Substitutions in a minibinder against a HigA family antidote protein

The starting design was a 78-residue minibinder that laid three strands and some adjoining loops against a largely helical surface of its target, the HigA family addiction module antidote protein from Xanthomonadales.

Target sequence: MQHELPIIGSVRGIERAPAHEVALCKTSGQAIGLAILKSGKTASRIADLIGMERAQLSRIIGGTHHFPADKALDFARATHSWAWQQWVSYQCGMDMVPRVESPEERLARLESENAELRARVAA

Starting binder sequence: MEEEKEVESVTVFQFVDKDGNMYALAINKLKDGSYRAQVMINGPGLPYPDDGRIVTEKEAKKLEKEFKKLVKEIKKKQ

The predicted pose of the binder on its target:
Amino acid sequence: MQHELPIIGSVRGIERAPAHEVALCKTSGQAIGLAILKSGKTASRIADLIGMERAQLSRIIGGTHHFPADKALDFARATHSWAWQQWVSYQCGMDMVPRVESPEERLARLESENAELRARVAA
Amino acid sequence: MEEEKEVESVTVFQFVDKDGNMYALAINKLKDGSYRAQVMINGPGLPYPDDGRIVTEKEAKKLEKEFKKLVKEIKKKQ
């Protein structure tokens, strides 16, 4: 599942941040700030994209306010980054991975096994 | 309105000190040949830095070197 299919996206253009960078964050707000920095967009633009006041986003980044989980996917789409979700998972001793065995994922795996698709796809 | 510009590459340098303050420098190489640099210092009571600015390649490399020196100095104080 490289950029190819995503083509930016995979399907949505959302990519995982390098684990080392996420693991260095001490707070979720730092992970939010990291995602914004890597997106190439301003915090003002991100706030607009996710329907949040710019000042509230600043407080969340600074750690005085919690990031609302209901906006997590919108944020990931706006920044093209899973960094916040990764950070949360790391706090639990876990890694974030795609949901296992969606019908599409299962179908693709079975096709791969039976269709003799090989690593012709450049990784 | 600064819409997102096409970004050719993004490089982020990051350090978190013992007190939990995050220091980060993002250098975005844009497809139009310019660079954008953004510095973030995120710690208790610190405001979020501005939205960054366009810089030249030389300025971006100088900022990278200055950032690395800053991190070394902070590590010595810790």
């Amino acid at each position: 599942m490289q950029h190819e299919l995503p083509i930016i996206g995979s399907v949505r253009g959302i990519e995982r941040a390098p684990a080392h960078e996420v693991a260095l964050c001490k707070t979720s707000g730092q992970a939010i700030g990291l995602a914004i920095l890597k997106s190439g967009k301003t915090a003002s633009r991100i706030a607009d994209l996710i329907g949040m006041e710019r000042a509230q986003l600043s407080r969340i980044i600074g750690g005085t306010h919690h990031f609302p989980a209901d906006k997590a996917l919108d944020f990931a789409r706006a920044t093209h980054s899973w960094a916040w979700q990764q950070w949360v998972s790391y706090q639990c001793g876990m890694d974030m991975v795609p949901r296992v065995e969606s019908p599409e994922e299962r179908l693709a795996r079975l096709e791969s096994e039976n269709a003799e698709l090989r690593a012709r796809v450049a990784a | 309105m600064e819409e997102e510009k096409e970004v050719e590459s993004v490089t982020v340098f990051q350090f978190v000190d013992k007190d939990g303050n995050m220091y980060a420098l993002a250098i975005n190489k844009l497809k139009d040949g310019s660079y954008r640099a953004q510095v973030m210092i995120n710690g208790p009571g610190l405001p979020y830095p501005d939205d960054g600015r366009i810089v030249t390649e030389k300025e971006a490399k100088k900022l990278e070197k200055e950032f690395k020196k800053l991190v070394k100095e902070i590590k010595k104080k810790q």

All structures, and all verdicts on whether binding rose, fell or held, were computed rather than measured.

On the binder's first strand, V10 and V12 rested against target K38, while Q14 and V16 met target L24. Binder M22 and N42 lay against target Q30, and binder A26, Q38 and M40 gathered around target L37. Each mutant was made from the best design up to that point, called the incumbent, and compared with it.

1. In this model, V39->S/N42->L appeared to leave the binder better at binding the target. Both positions lay on the third strand, where neither valine nor serine at 39 made lasting contact with the target. N42 had hydrogen-bonded to target Q30 and the backbone of I61. Leucine held Q30 through its own backbone and settled against target G33, while binder Y48 gained contact with target G33 and L37. A nonpolar side chain may suit the helix surface that a glycine leaves exposed, but the substitutions were not tested separately. Both were carried forward.

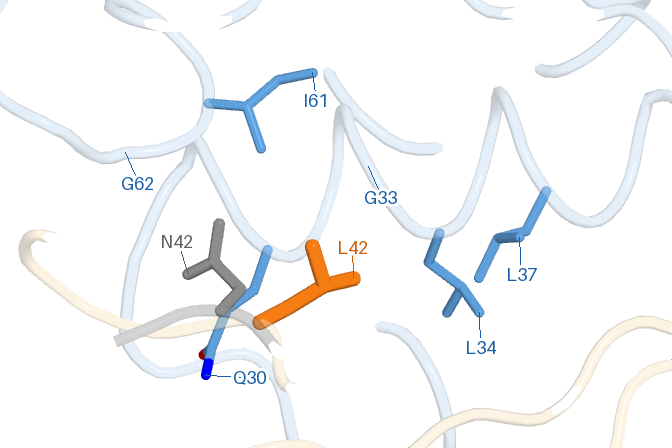
N42->L, with the old side chain in gray, the new one in orange, and target Q30, G33, L34, L37, I61 and G62 in blue. The close-ups each come from a single predicted structure, whose polar contacts are dashed; the text goes by what most predictions agree on, which may be fewer bonds.

2. Predicted affinity after D51->Q stood below that of the incumbent. From a binder loop, D51 had leaned on target T42, hydrogen-bonded to S44 and formed a salt bridge with R54. Glutamine only grazed T42 and S44, the binder shifted, and its Y48 came away from target G33 and L37. Losing the negative charge beside the arginine probably contributed, and D51 was retained.

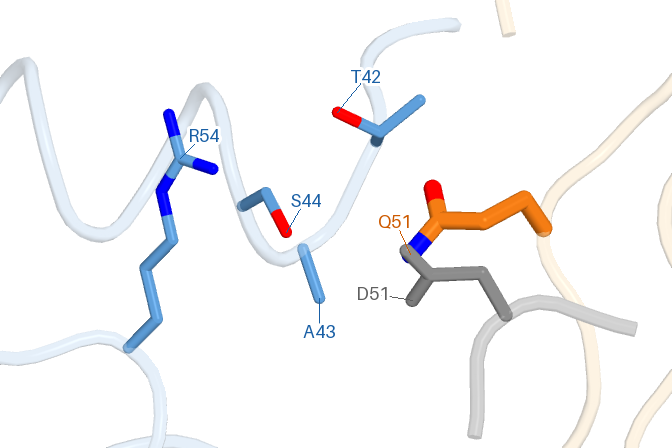
D51->Q beside target T42, A43, S44 and R54.

3. With D19->K/D51->Q, the binder was expected to bind less tightly. Loop residue D19 had brushed target K26, whereas lysine, which would bring like charges together, found no stable partner. Q51 lay against target T42 but again lacked the bonds to S44 and R54. Since D51->Q had been unfavorable alone, the part played by the lysine remained unclear. Neither substitution was kept.

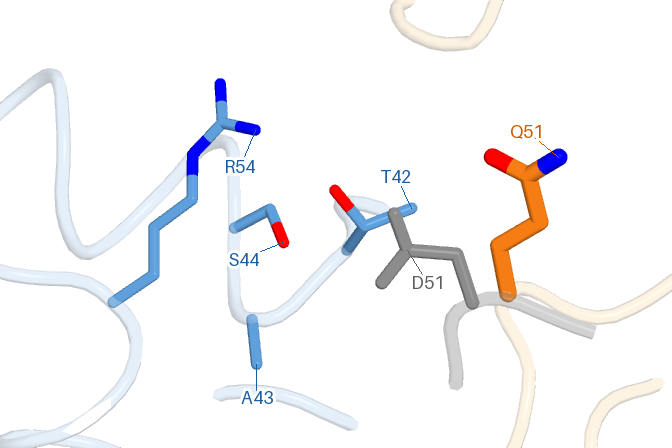
The D51->Q substitution of this pair, with target T42, A43, S44 and R54.

4. When introduced into this binder, L46->D/D50->N greatly impaired modelled binding. In the loop after the third strand, L46 had lightly touched target I61 and G62, and aspartate lost that contact. Position 50 exchanged a faint contact with target R54 for one with A43. The backbone hydrogen bond between binder G45 and target G62 also disappeared. Such light contacts hardly explained so large a drop, so a change in the loop's shape may have been involved. The incumbent stayed.

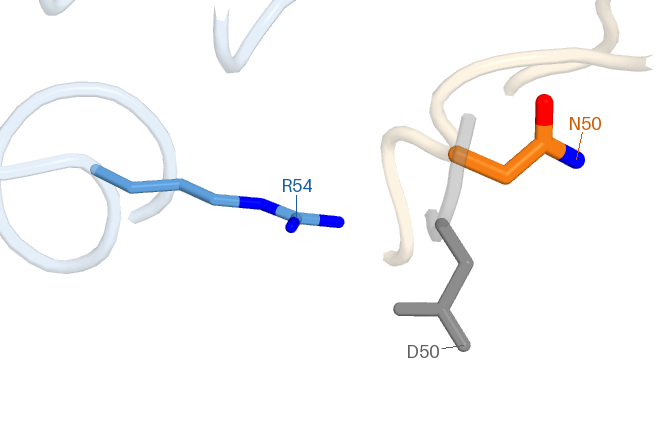
D50->N shown with target R54.

5. Where P49->V was made, the binder's predicted affinity climbed. The backbone of this loop proline had hydrogen-bonded to target R54, while valine only skimmed target A43, R54 and I61. The binder repositioned, its V12 moving from target K38 to L34 and its Q14 gaining contact with target L24 and a hydrogen bond to the backbone of E21. Removing the rigid proline may have let the first strand seat better. The bond from binder G45 to target G62 was lost here too, suggesting that it was dispensable. This mutant became the incumbent.

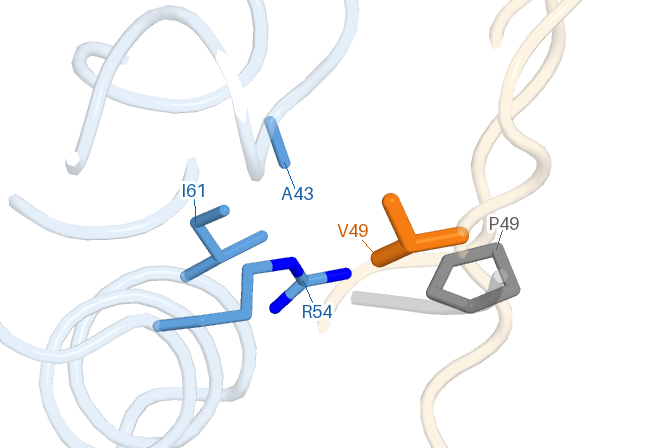
P49->V near target A43, R54 and I61.

6. N28->Q appeared, in the model, to make the design a better binder. On the second strand, both amides hydrogen-bonded to the backbone of target L37, but glutamine also fitted against target G40. Nearby, binder Q38 gained a hydrogen bond to the backbone of target K41. The extra methylene plausibly supplied the reach to cover the spot where the target's helix gave way to a loop. Q28 was carried forward.

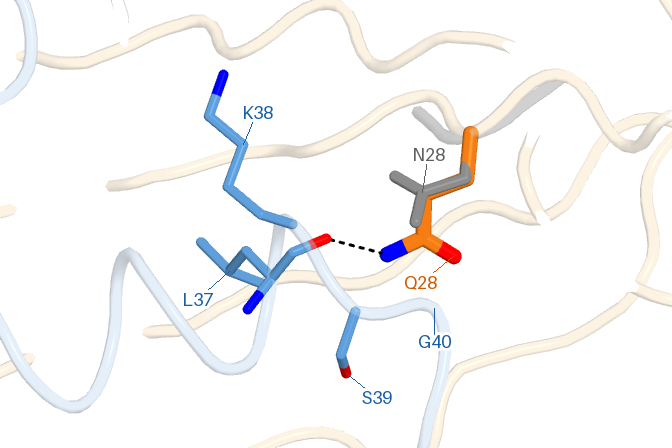
N28->Q alongside target L37, K38, S39 and G40.

7. After A26->F, computed affinity stood far below the incumbent's. The alanine, on the second strand, had sat directly against target L37. The mutant could not be placed reliably on the target, so its contacts were unknown. Most likely a space that suited a methyl group had no room for an aromatic ring. Alanine was retained.

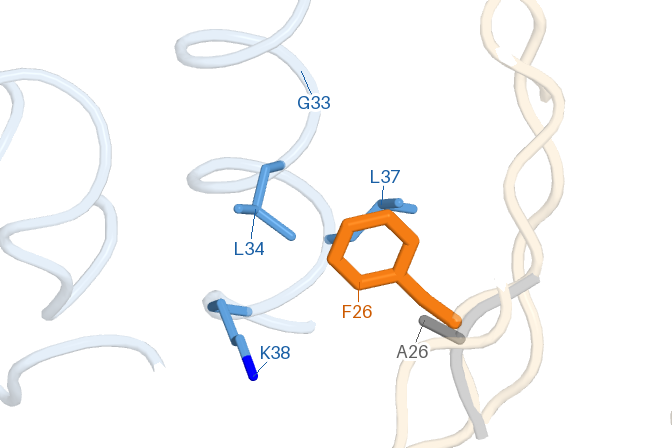
A26->F laid onto the earlier design's pose, with target G33, L34, L37 and K38.

8. With R36->Y, the binder was expected to bind much less tightly. From the third strand, R36 had run along target G40 and K41 and hydrogen-bonded to the backbone of G40. Tyrosine still touched G40 but lost both that bond and K41, and binder Q28 also drew away from G40. A long, flexible hydrogen-bond donor seemed to follow this target loop better than a stiff ring could. The substitution was dropped.

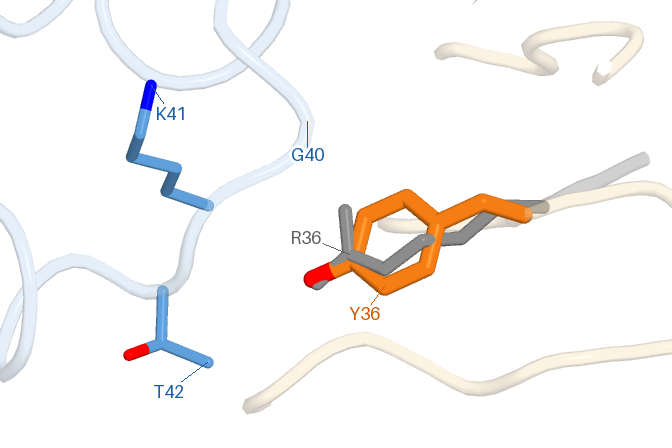
R36->Y next to target G40, K41 and T42.

9. Introducing A24->F had essentially no effect on predicted binding. On the second strand, A24 had scarcely reached target L37, whereas phenylalanine lay against both L34 and L37. Binder M22 gained contact with target L24 and C25, while binder V16 lost its hold on L24. There was apparently room for a ring here, unlike at position 26, but the added hydrophobic contact brought no net benefit. The incumbent kept A24.

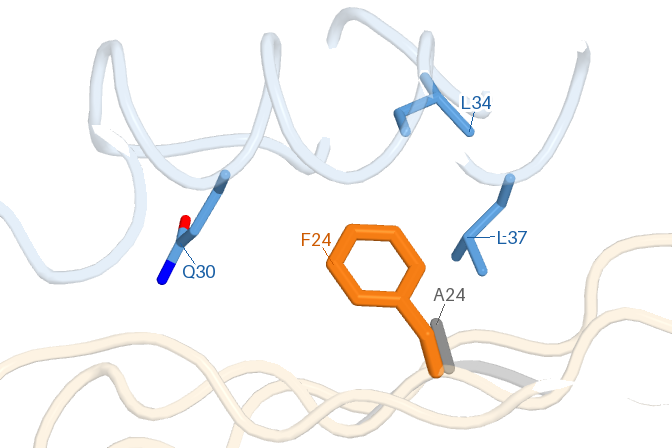
A24->F with target Q30, L34 and L37.

10. Where V7->L/V16->D was made, modelled affinity fell steeply. Loop residue V7 had made only glancing contact with target R12, S39 and G40, while V16 on the first strand had rested on target L24 and K26. No dependable binding arrangement emerged for the mutant. Placing a carboxylate against a leucine was a plausible cause, though the pairing left the blame unassigned. Both substitutions were discarded.

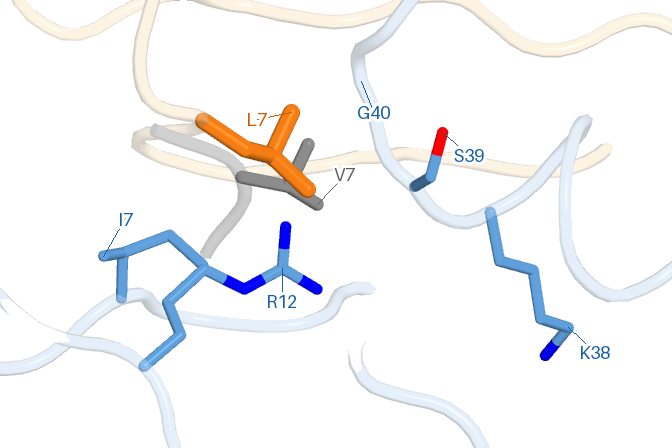
V7->L among target I7, R12, K38, S39 and G40.

11. In this model, Q38->N appeared to leave the binder worse at binding the target. On the third strand, Q38 had both touched target L37 and hydrogen-bonded to the backbone of K41. Asparagine preserved only the L37 contact, and binder R36 also lost touch with K41. The same amide on a shorter side chain probably could not span the gap, and Q38 stayed.

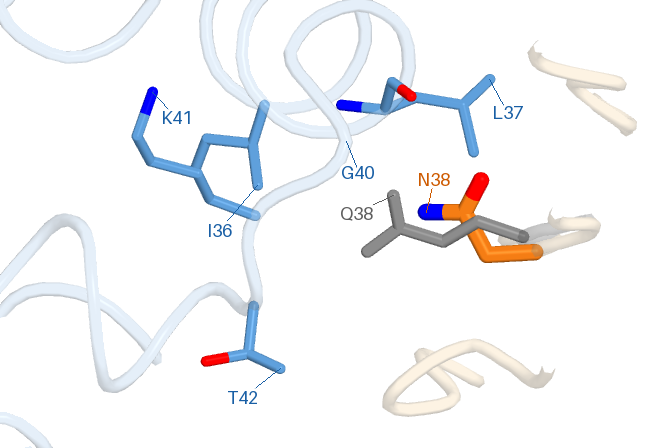
Q38->N facing target I36, L37, G40, K41 and T42.

12. Predicted affinity after M22->Q stood far below that of the incumbent. Both side chains lay against target Q30 from the second strand, and the only contact lost was between binder M40 and target I36. That did little to explain the size of the drop. One possibility was the cost of partly burying a polar amide where a nonpolar thioether had been. The mutant was set aside.

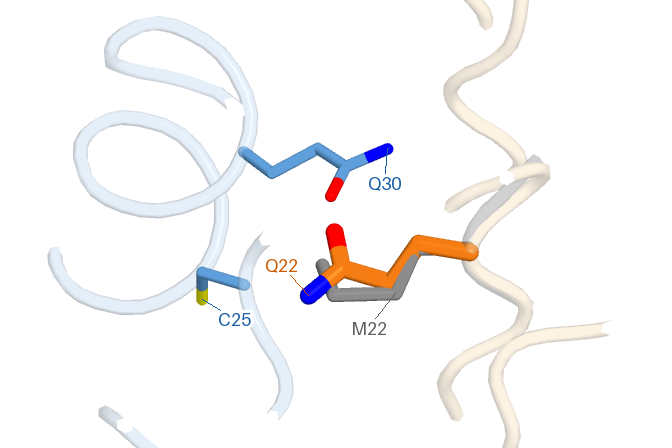
M22->Q beside target C25 and Q30.

13. With Q38->H, the binder was expected to hold the target less tightly. Like asparagine, histidine maintained contact with target L37 but missed the hydrogen bond to the backbone of K41. Binder Q28 and R36 also lost their packing against target G40 and K41, respectively. Together, the two replacements suggested that glutamine's reach and flexibility mattered more than simply having a donor here. The incumbent was unchanged.

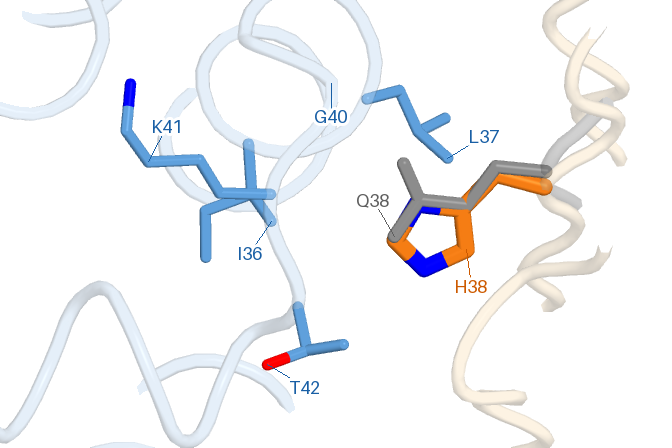
Q38->H with target I36, L37, G40, K41 and T42.

14. When introduced together, A26->L/D51->V severely impaired predicted binding. In the incumbent, A26 had met target L37 and D51 had met target T42, but the mutant's position on the target was too uncertain to interpret. Crowding at position 26 would agree with the phenylalanine result, although replacing D51 had also been unfavorable in an earlier design. Neither could be blamed alone, and neither was kept.

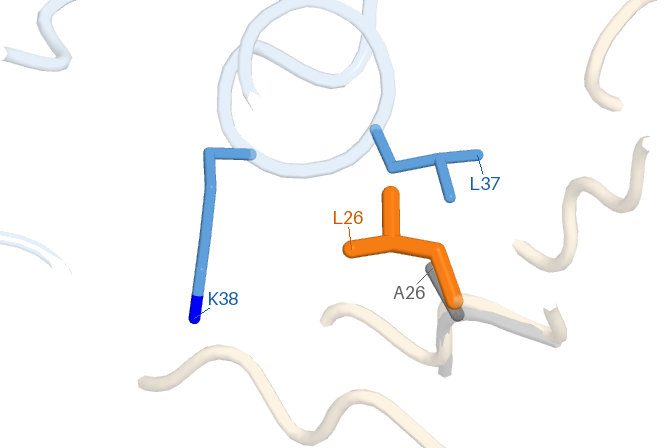
A26->L superimposed on the earlier design's pose, with target L37 and K38.

15. Where M22->L was made, computed affinity slipped. Leucine lay against target Q30 as methionine had, and nothing changed elsewhere, so the contacts offered no explanation. The penalty was smaller than with glutamine, which would fit a site preferring a side chain both nonpolar and unbranched. M22 remained.

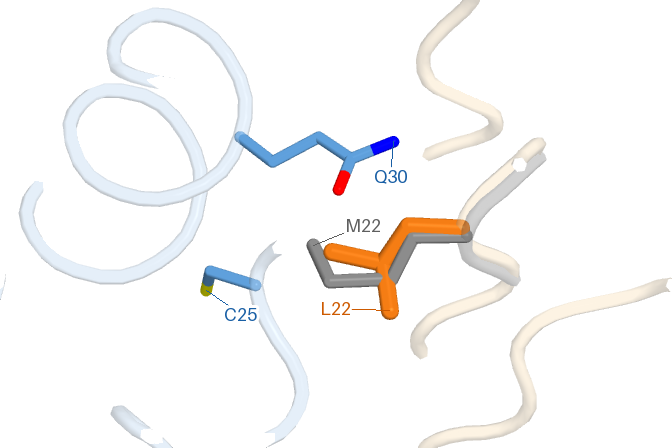
M22->L near target C25 and Q30.

16. In this model, V7->I/Q14->E appeared to leave the binder far worse at binding the target. V7 had been peripheral, but Q14 on the first strand had nestled against target E21 and L24 and hydrogen-bonded to the backbone of E21. The mutant yielded no trustworthy placement. Glutamate would lack the amide's donor and bring a negative charge near E21, a likely explanation, although an effect of the isoleucine could not be excluded. The pair was rejected.

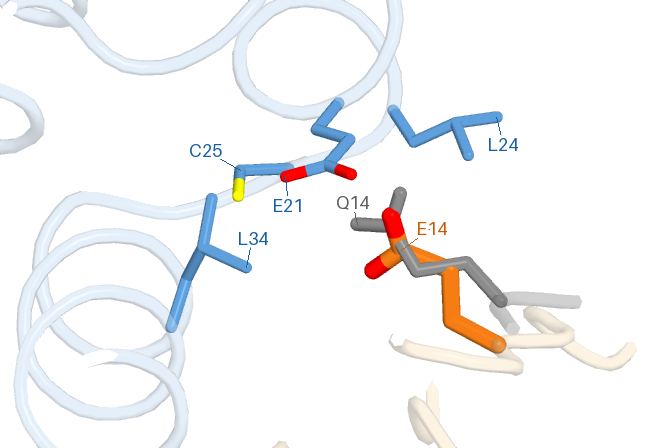
Q14->E with target E21, L24, C25 and L34.

The best design overall was mutant 6, which carried N28->Q/V39->S/N42->L/P49->V. It was predicted to bind far better than the starting design, and its interface was modelled with confidence.

Final binder sequence: MEEEKEVESVTVFQFVDKDGNMYALAIQKLKDGSYRAQSMILGPGLPYVDDGRIVTEKEAKKLEKEFKKLVKEIKKKQ

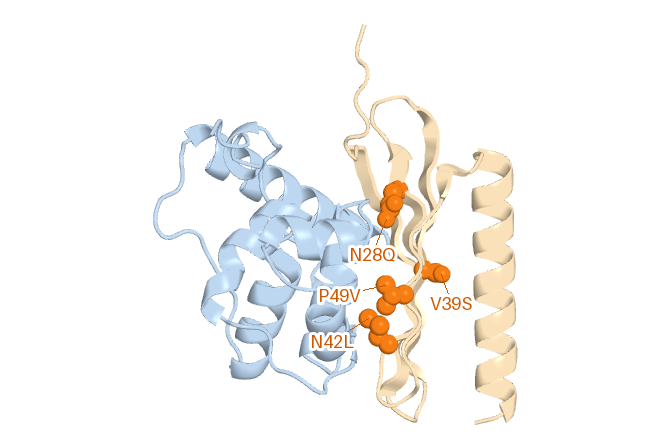
The whole final complex, with the target in pale blue, the binder in pale orange and the side chains that differ from the start as orange spheres.

The predictions favored a binder that covered the target's helices with mostly nonpolar side chains. Valines at 10, 12 and 16 lay over target L24, L34 and K38, methionine at 22 met target Q30, and a small alanine at 26 joined M40 against target L37. Leucine at 42, favored together with serine at 39, contacted target Q30 and I61. Around this patch, the predictions favored long hydrogen-bond donors able to reach the target's backbone: binder Q14 to E21, Q28 to L37, R36 to G40 and Q38 to K41. In the binder loop after the third strand, valine was preferred to proline at 49 and aspartate to glutamine at 51.

The changes to avoid, by these predictions, were bulk at 26, glutamine or leucine at 22, tyrosine at 36, and shorter or stiffer donors at 38. Acidic residues at 14, 16 and 46 were also suspect, though each was seen only alongside another substitution. A ring at 24 was tolerated but was not predicted to strengthen binding.